Student: Which surface of the target does this minibinder cover?

Tutor: It covers a mostly helical patch of [Ribosomal protein bS18]-alanine N-acetyltransferase, where tryptophans lie among small, polar and charged side chains. Everything said about binding comes from assessing a modelled interface, so structures and outcomes alike are computed, not measured.

Student: The target sequence is: MRWWDIEQVAALEILLFPTDSPWTPAMFWSELAAGHHYVVVRGENGLVEGYAGLARAATEAEVQTIGVRPGSQGAGLGRTLFTDLLAAAGDRRILLDVRTDNIAAIGLYESSGFTRIGLRRRYYQPSGADAYTMEKRA

The starting binder, 64 residues long, is: SPPIFDEDGKDPNGRTKEELLRRIAAVIARDLKWFRENSPASDEEEYREEQRQGARWLEIMAAR

Structure prediction before any mutation:
């Protein structure tokens, strides 16, 4: 991801997560400025079809966001993006938060070696949706 | 838009506004260098437009 992708990615955040604390352009700038691992997948016309972000520290990593454009969903792009983040994390302990009602994402994470380690009540705003915190051990 | 800086004047990655803006300028310069090195020579106007947009983003972030 380069800084000129931020506008499209932030627009996708609003489209995908309108009530679940969508990320702002300023937050994406903060991540790029930190040197965190952010990727985009573009279609033939330069349109961003999906994006994902991973913050890496020395021994831990955190999945920041994963998004797939609605018209591009159902083709395994979410799994492809997640697999890229796992490769970038290497041997680090990996953490993420996910809506408790997102059964498909939870299934993908569990099949990838993640376990539920906590519950964050009313984590997403203004929806008030709960999140599981999930972990893949190093 | 929600504030980017916390009660201690730090962004989500623990940086002051001054430090964050300095790193943003560095990201802009890095990506413009990449653009110039990876674009056809006839794309000079496109490069100048990206320079203007990078400068605009730096102003936007400085105002926050």
């Amino acid at each position: 991801m380069r800084w000129w992708d931020i506008e499209q990615v932030a627009a996708l955040e609003i489209l995908l997560f309108p009530t679940d604390s969508p990320w702002t352009p300023a937050m994406f700038w903060s991540e790029l400025a930190a040197g965190h691992h952010y990727v985009v997948v573009r279609g033939e016309n330069g349109l961003v079809e999906g994006y994902a972000g991973l913050a890496r520290a020395a021994t831990e990593a955190e999945v920041q966001t994963i998004g797939v454009r609605p018209g591009s969903q159902g083709a395994g792009l979410g799994r492809t993006l997640f697999t890229d983040l796992l490769a970038a994390a290497g041997d680090r302990r990996i953490l993420l938060d996910v809506r408790t009602d997102n059964i498909a994402a939870i299934g993908l994470y569990e099949s990838s070696g993640f376990t539920r380690i906590g519950l964050r009540r009313r984590y997403y705003q203004p929806s008030g949706a709960d999140a599981y915190t999930m972990e893949k051990r190093a | 838009s929600p504030p980017i800086f916390d009660e201690d004047g730090k962004d989500p990655n623990g940086r002051t506004k001054e430090e964050l803006l300095r790193r943003i300028a560095a990201v802009i310069a890095r990506d413009l260098k990449w653009f110039r090195e990876n674009s056809p020579a006839s794309d000079e106007e496109e490069y100048r437009e990206e320079q203007r947009q990078g400068a605009r983003w730096l102003e936007i972030m400085a105002a926050r």

What does Asn13Ser do in the binder?

Tutor: It is predicted to bind more tightly, so it becomes the reference, the best design so far, on which further substitutions are made and judged. The starting binder cannot be placed reliably on the target, whereas this one can. Ser13 sits in a loop and makes no lasting target contact, so the contacts do not explain the gain.

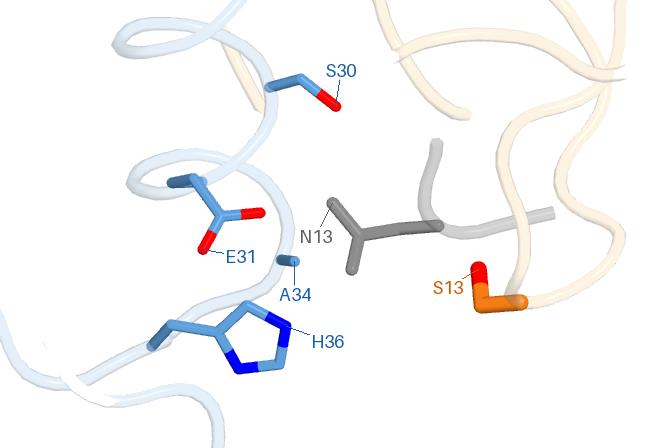
Asn13Ser is shown with the old side chain in gray, the new one in orange, and target Ser30, Glu31, Ala34 and His36 in blue. Throughout, dashed lines are the polar contacts of just the one model drawn; the text follows the consensus of the predictions, so the two can differ.

Student: What about Asp11Glu, in the same loop?

Tutor: Predicted affinity is about the same, and the reference keeps Asp11. The aspartate only grazes target Ser30, and the longer glutamate has no steady partner, which suggests that this light contact matters little here.

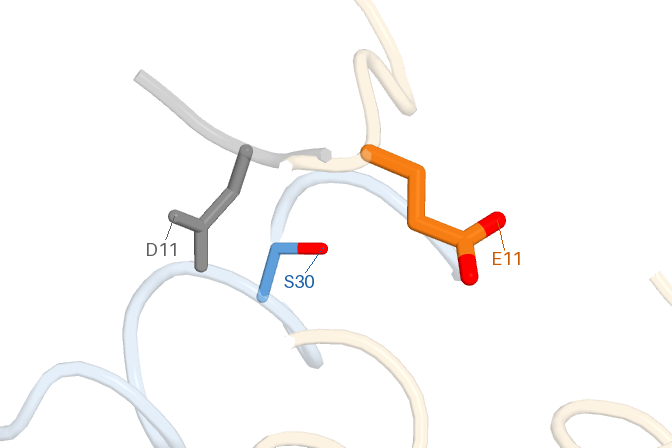
Asp11Glu is shown with target Ser30.

Student: How do Leu20Phe, Arg23Lys, Ile28Phe and Asp31Lys fare together?

Tutor: The design is predicted to bind far more weakly and is dropped. In the reference, these first-helix residues all meet the target: Leu20 brushes Ser30 and Ala33, Arg23 rests on Ala33, and Ile28 on Trp29. Asp31 lies against target Arg2, Trp3 and Trp4, forming a salt bridge with Arg2 and a hydrogen bond to the Trp3 backbone. The variant has no reliable placement. Putting a positive lysine beside Arg2 is a plausible cause, but it is not tested alone.

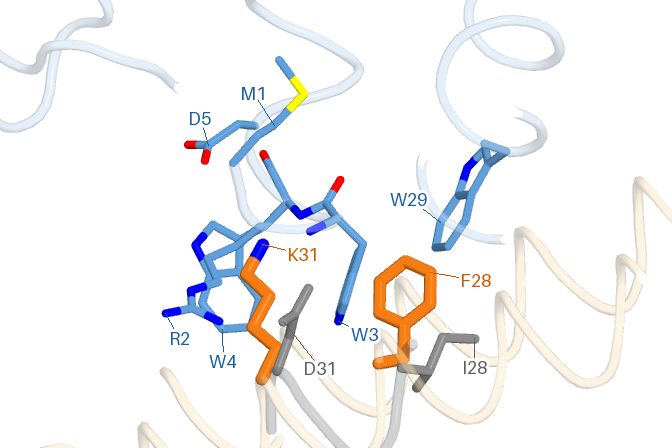
Asp31Lys and Ile28Phe are laid onto the earlier pose, with target Arg2, Trp3, Trp4 and Trp29.

Student: And Asp11Val, Arg30Lys, Leu32Arg and Met61Arg?

Tutor: Predicted affinity decreases sharply, so the reference stands. Beforehand, binder Asp11 and Leu32 lightly touch target Ser30 and Trp4 respectively, Arg30 sits near the similarly charged target Arg2, and Met61 lies against target Ala26 and Trp29. Afterward the model finds no convincing arrangement. Bringing charged arginines to nonpolar contacts may be costly, though the four effects cannot be separated.

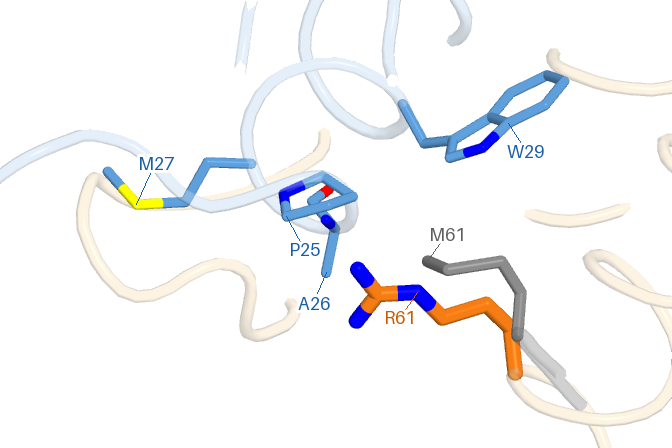
Met61Arg is laid onto the earlier pose, with target Pro25, Ala26, Met27 and Trp29.

Student: What happens with Leu20Asp alone?

Tutor: It is predicted to be harmful and is not kept. Leu20 only skims target Ser30 and Ala33, yet with aspartate the binder's position becomes uncertain. Aspartate favors helices less than leucine does and is costly to shield from water, and either property might contribute.

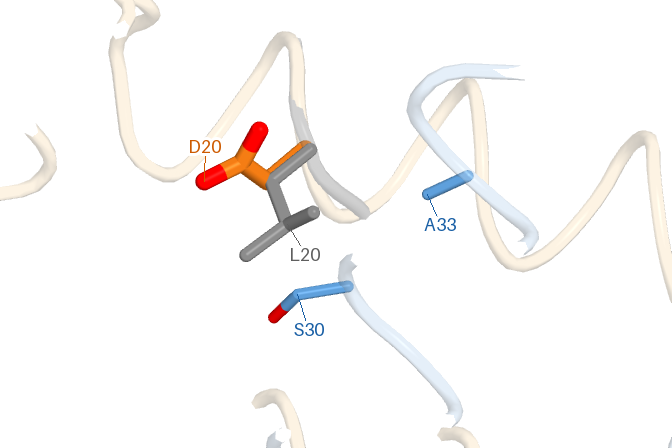
Leu20Asp is shown with target Ser30 and Ala33.

Student: How does Val27Met compare?

Tutor: That design is predicted to bind much more weakly, so valine stays. Val27, in the first helix, nestles against target Trp29 and Leu32, and with methionine no dependable pose emerges. Both side chains are nonpolar, so the likely problem is fitting a longer one into a tight space.

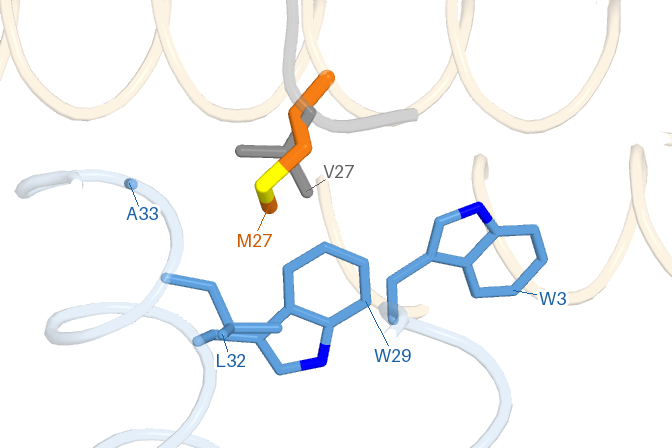
Val27Met is shown with target Trp3, Trp29, Leu32 and Ala33.

Student: What does Phe35Tyr do?

Tutor: It is predicted to be harmless, without displacing the reference. Either ring lies against target Trp4, so the added hydroxyl seems tolerated. Binder Glu50 loses its contact with target Trp3, at no evident cost.

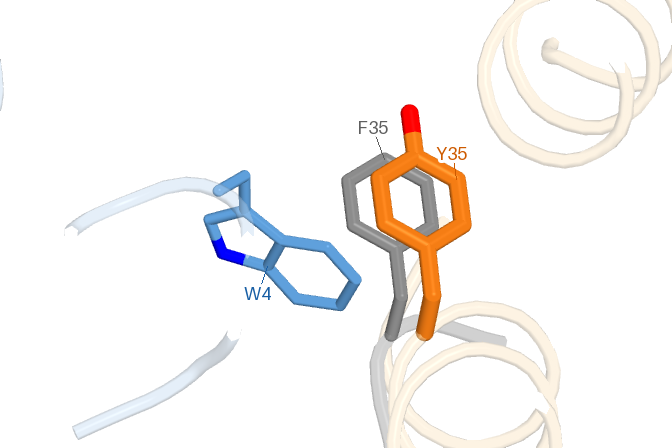
Phe35Tyr is shown with target Trp4.

Student: And Ile4Ala?

Tutor: Predicted affinity hardly changes, and the reference keeps Ile4. This loop isoleucine rests on target Ser30, while the shorter alanine has no stable contact, so that packing appears dispensable.

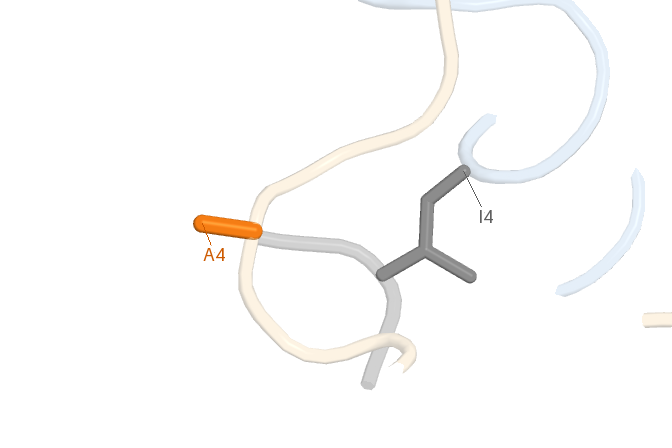
Ile4Ala is shown with the old binder laid onto the new pose and no target residue close enough to draw.

Student: What comes of Ile4Thr, Leu32Trp, Gln53Trp and Gly54Val?

Tutor: Together they are predicted to be very harmful, and none is kept. In the reference, Ile4 meets target Ser30 and binder Leu32 grazes target Trp4, while in the second helix Gln53 leans on target Trp3 and Gly54 just reaches it. The variant cannot be positioned with confidence. Enlarging three residues around those tryptophans may crowd them, though no single substitution can be blamed.

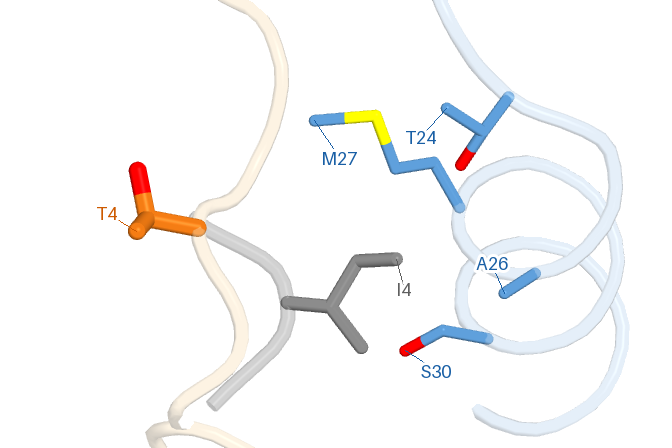
Ile4Thr is shown with target Thr24, Ala26, Met27 and Ser30.

Student: How about Ser1Tyr, Leu20Gln, Arg23Lys and Asp31Gln?

Tutor: Predicted affinity decreases greatly, leaving the reference in place. There, Ser1 touches target Trp23 and its backbone hydrogen bonds to target Tyr123, Leu20 and Arg23 lie by target Ala33, and Asp31 pairs with target Arg2. The variant has no trustworthy pose. Neutral glutamine cannot form that salt bridge, which may contribute alongside the other changes.

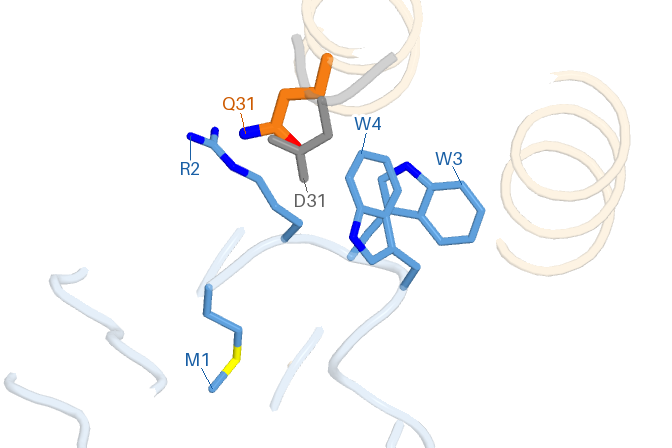
Asp31Gln is laid onto the earlier pose, with target Met1, Arg2, Trp3 and Trp4.

Student: What does Glu50Leu do?

Tutor: This design is predicted to bind far more tightly and becomes the reference, carrying Ser13 and Leu50. Glu50, in the second helix, contacts target Trp3, whereas leucine lies against both Trp3 and Trp4. A nonpolar side chain probably suits those broad rings better than a carboxylate, which prefers water. Elsewhere, binder Val27 gains contact with target Trp3, binder Phe5 meets target Met27, and binder Ser1 forms a hydrogen bond with target Gln64, backbone to backbone.

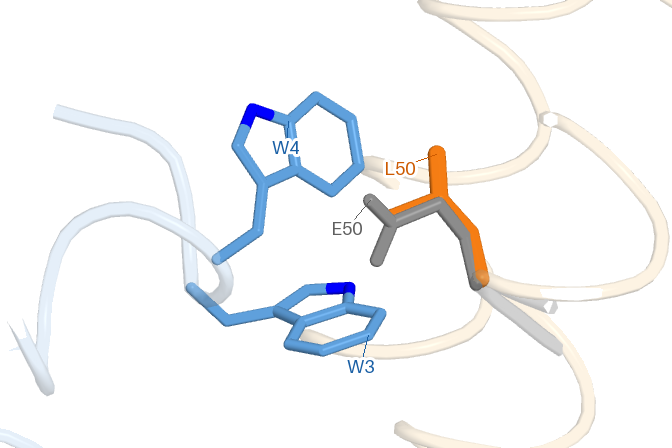
Glu50Leu is shown with target Trp3 and Trp4.

Student: What about Ile4Phe?

Tutor: It is predicted to bind about as tightly, and is not adopted. In this reference Ile4 has no steady partner, and phenylalanine merely brushes target Met27. The hydrogen bond from binder Ser1 to target Gln64 disappears without apparent penalty.

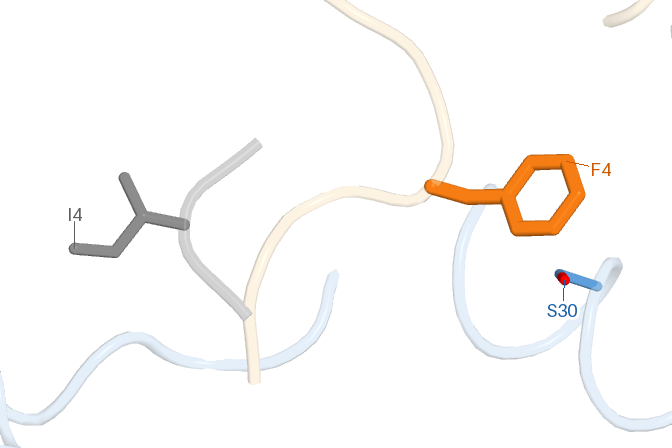
Ile4Phe is shown with target Ser30, the old binder laid onto the new pose.

Student: And Thr16Pro?

Tutor: Predicted affinity holds level, so Thr16 stays. Neither residue engages the target consistently, and the loop seems to accept proline's restricted backbone. Binder Phe5 does lose contact with target Met27.

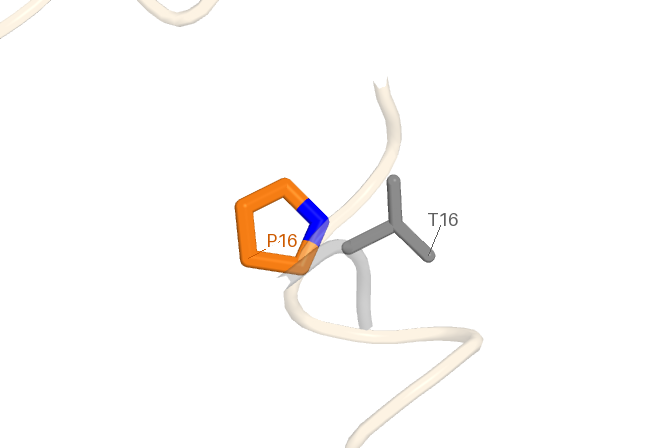
Thr16Pro is shown with no target residue close enough to draw.

Student: How does Arg15Lys fare?

Tutor: The substitution is predicted to be harmless, and the reference is unchanged. Arg15 just reaches target Ala34 from the loop. Lysine keeps the charge but loses that touch, and the contact between binder Phe5 and target Met27 goes too, suggesting that both are minor.

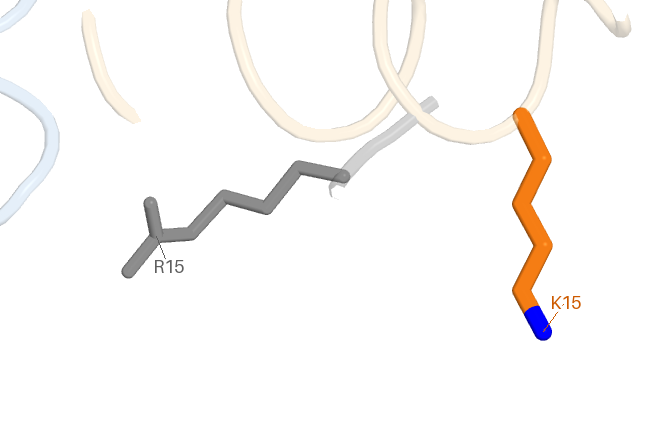
Arg15Lys is shown with the old binder laid onto the new pose and no target residue near enough to draw.

Student: What does Phe35Tyr do with Leu50 present?

Tutor: Again predicted affinity is essentially unchanged, and Phe35 remains. Both aromatic rings meet target Trp4, as before. Binder Ser1 loses its hydrogen bond to target Gln64, another sign that this bond is expendable.

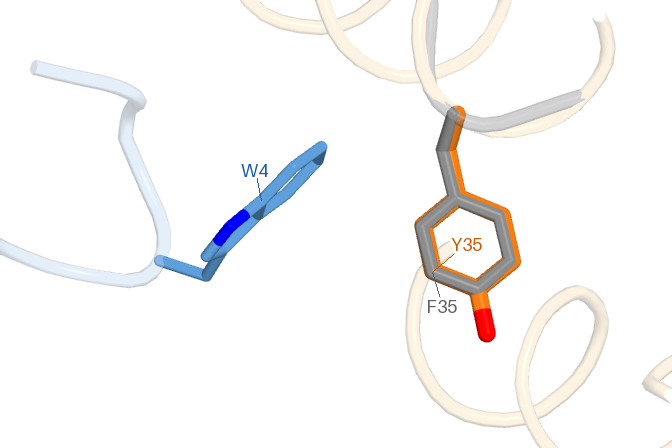
Phe35Tyr is shown beside target Trp4.

Student: What about Ser13Asn, Arg15Phe, Gln53Leu and Arg64Gln?

Tutor: The combination is predicted to be helpful, and all four enter the reference. The pose shifts. Where Ser13 has no steady contact, Asn13 hydrogen bonds to target Ser30, including its backbone, and to Glu31 and His36, while touching Ala34. Phe15 lies against target Ala33 and Ala34, where arginine only grazes Ala34. Leu53 keeps glutamine's contact with target Trp3 using a nonpolar side chain, and binder Gln64 touches target Ala26 more lightly than arginine does.

Elsewhere, binder Ile4 gains contact with target Ala26 and Asp11 hydrogen bonds to target Ser30, while binder Ser1 and Phe5 let go of target Gln64 and Met27. Asn13 is the starting residue, so its value seems to depend on its surroundings, and no one substitution can take the credit.

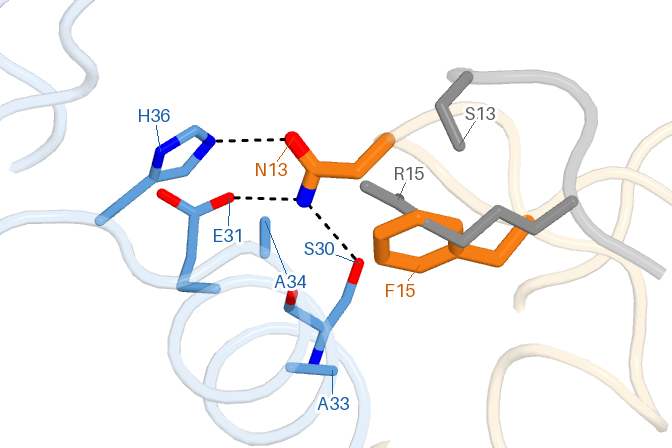
Ser13Asn and Arg15Phe are shown with target Ser30, Glu31, Ala33, Ala34 and His36.

Student: How do Arg23Val, Ile24Trp, Ile28Gln and Phe35Ile compare?

Tutor: They are predicted to be strongly harmful and are set aside. Val23 loses arginine's hydrogen bond to the target Ala33 backbone. Gln28 still touches target Trp3 but lacks Ile28's backbone hydrogen bond to it and its packing against Trp29. Ile35 still meets target Trp4. Trp24 extends beyond isoleucine's partner, target Trp29, to Trp3, Leu32 and Ala33, and bonds to the Trp29 backbone.

Other contacts appear too, but binder Val27 parts from target Trp3 and Trp29, and Asn13 from the Ser30 backbone. The added contacts apparently fail to make up for the disturbed fit.

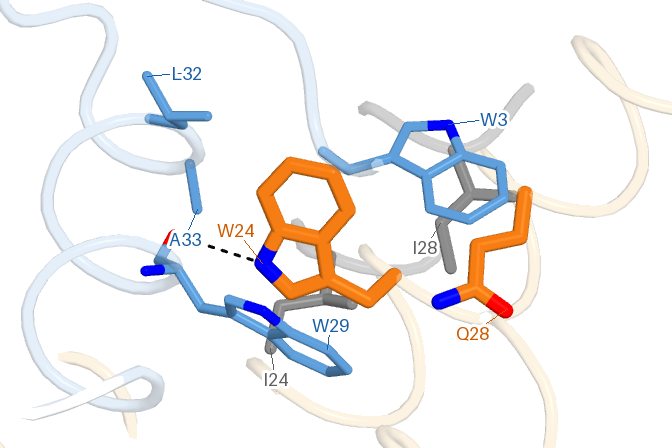
Ile24Trp and Ile28Gln are shown with target Trp3, Trp29, Leu32 and Ala33.

Student: And Arg23Tyr, Asp31Arg, Phe35Met and Trp57Phe?

Tutor: This design is predicted to bind far more weakly, so the reference holds. There, Arg23 bonds to target Ala33, Asp31 pairs with target Arg2, Phe35 meets target Trp4, and Trp57 spans target Trp3, Glu7, Pro25 and Trp29. The variant has no reliable placement. Repulsion from Arg2 and a smaller ring at position 57 are both possible causes.

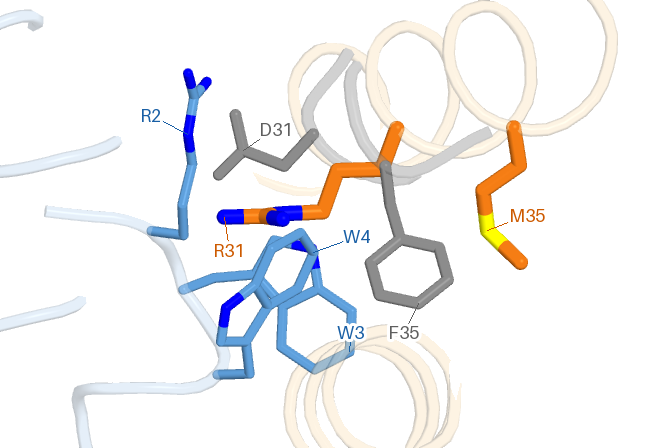
Asp31Arg and Phe35Met are laid onto the earlier pose, with target Arg2, Trp3 and Trp4.

Student: What happens with Arg23Ser, Leu32Val, Leu53Phe and Met61Ile?

Tutor: Predicted affinity decreases steeply, and none is carried forward. Ser23 loses the hydrogen bond to target Ala33 and scarcely reaches it. Val32 only skims target Trp3 and Trp4, where leucine rests on Trp3. Phe53 adds target Trp4 to its Trp3 contact, and Ile61 retains target Ala26 and Trp29. Binder Leu20 gains packing against target Ser30, but Asn13 loses its bond to that residue's backbone, Val27 leaves target Leu32, and Ile28 loses its bond to target Trp3. The combined changes may seat the first helix less well.

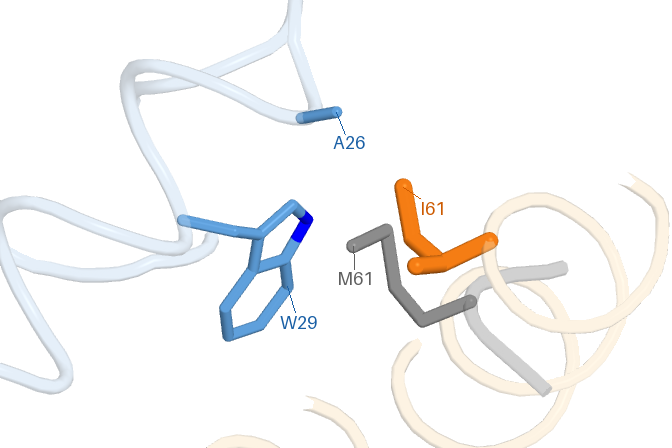
Met61Ile is shown with target Ala26 and Trp29.

Student: Which design comes out best overall?

Tutor: It is the one differing from the start by Arg15Phe, Glu50Leu, Gln53Leu and Arg64Gln. It is predicted to bind far more tightly than the start, and its interface is modelled with confidence. Its sequence is: SPPIFDEDGKDPNGFTKEELLRRIAAVIARDLKWFRENSPASDEEEYRELQRLGARWLEIMAAQ

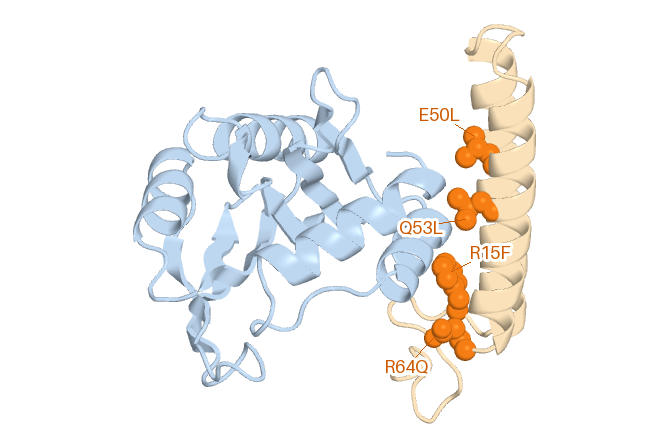
The whole complex is shown with the target in pale blue, the binder in pale orange, and side chains that differ from the start as orange spheres.

Student: So what does this target want from a binder?

Tutor: The predictions favor well-fitted nonpolar side chains around target Trp3, Trp4 and Trp29. The clearest evidence, from single substitutions, supports leucine over glutamate at binder position 50, compact valine over methionine at 27, and leucine over aspartate at the nearby edge position 20. Either phenylalanine or tyrosine serves at 35. Binder Ile24, Ile28, Leu32, Trp34, Leu53, Trp57 and Met61 complete the modelled packing, though none is tested alone.

Around that core, the favored design pairs Asp31 with target Arg2, bonds Arg23 to the target Ala33 backbone, and uses Asn13 for hydrogen bonds and Phe15 for packing near target Ala34. That evidence comes from grouped substitutions. The single changes at binder loop positions 4, 11, 15 and 16 matter little. The predictions argue against combinations that remove Asp31 or Arg23, put charge on the nonpolar contacts, or crowd the target's tryptophans with extra bulk.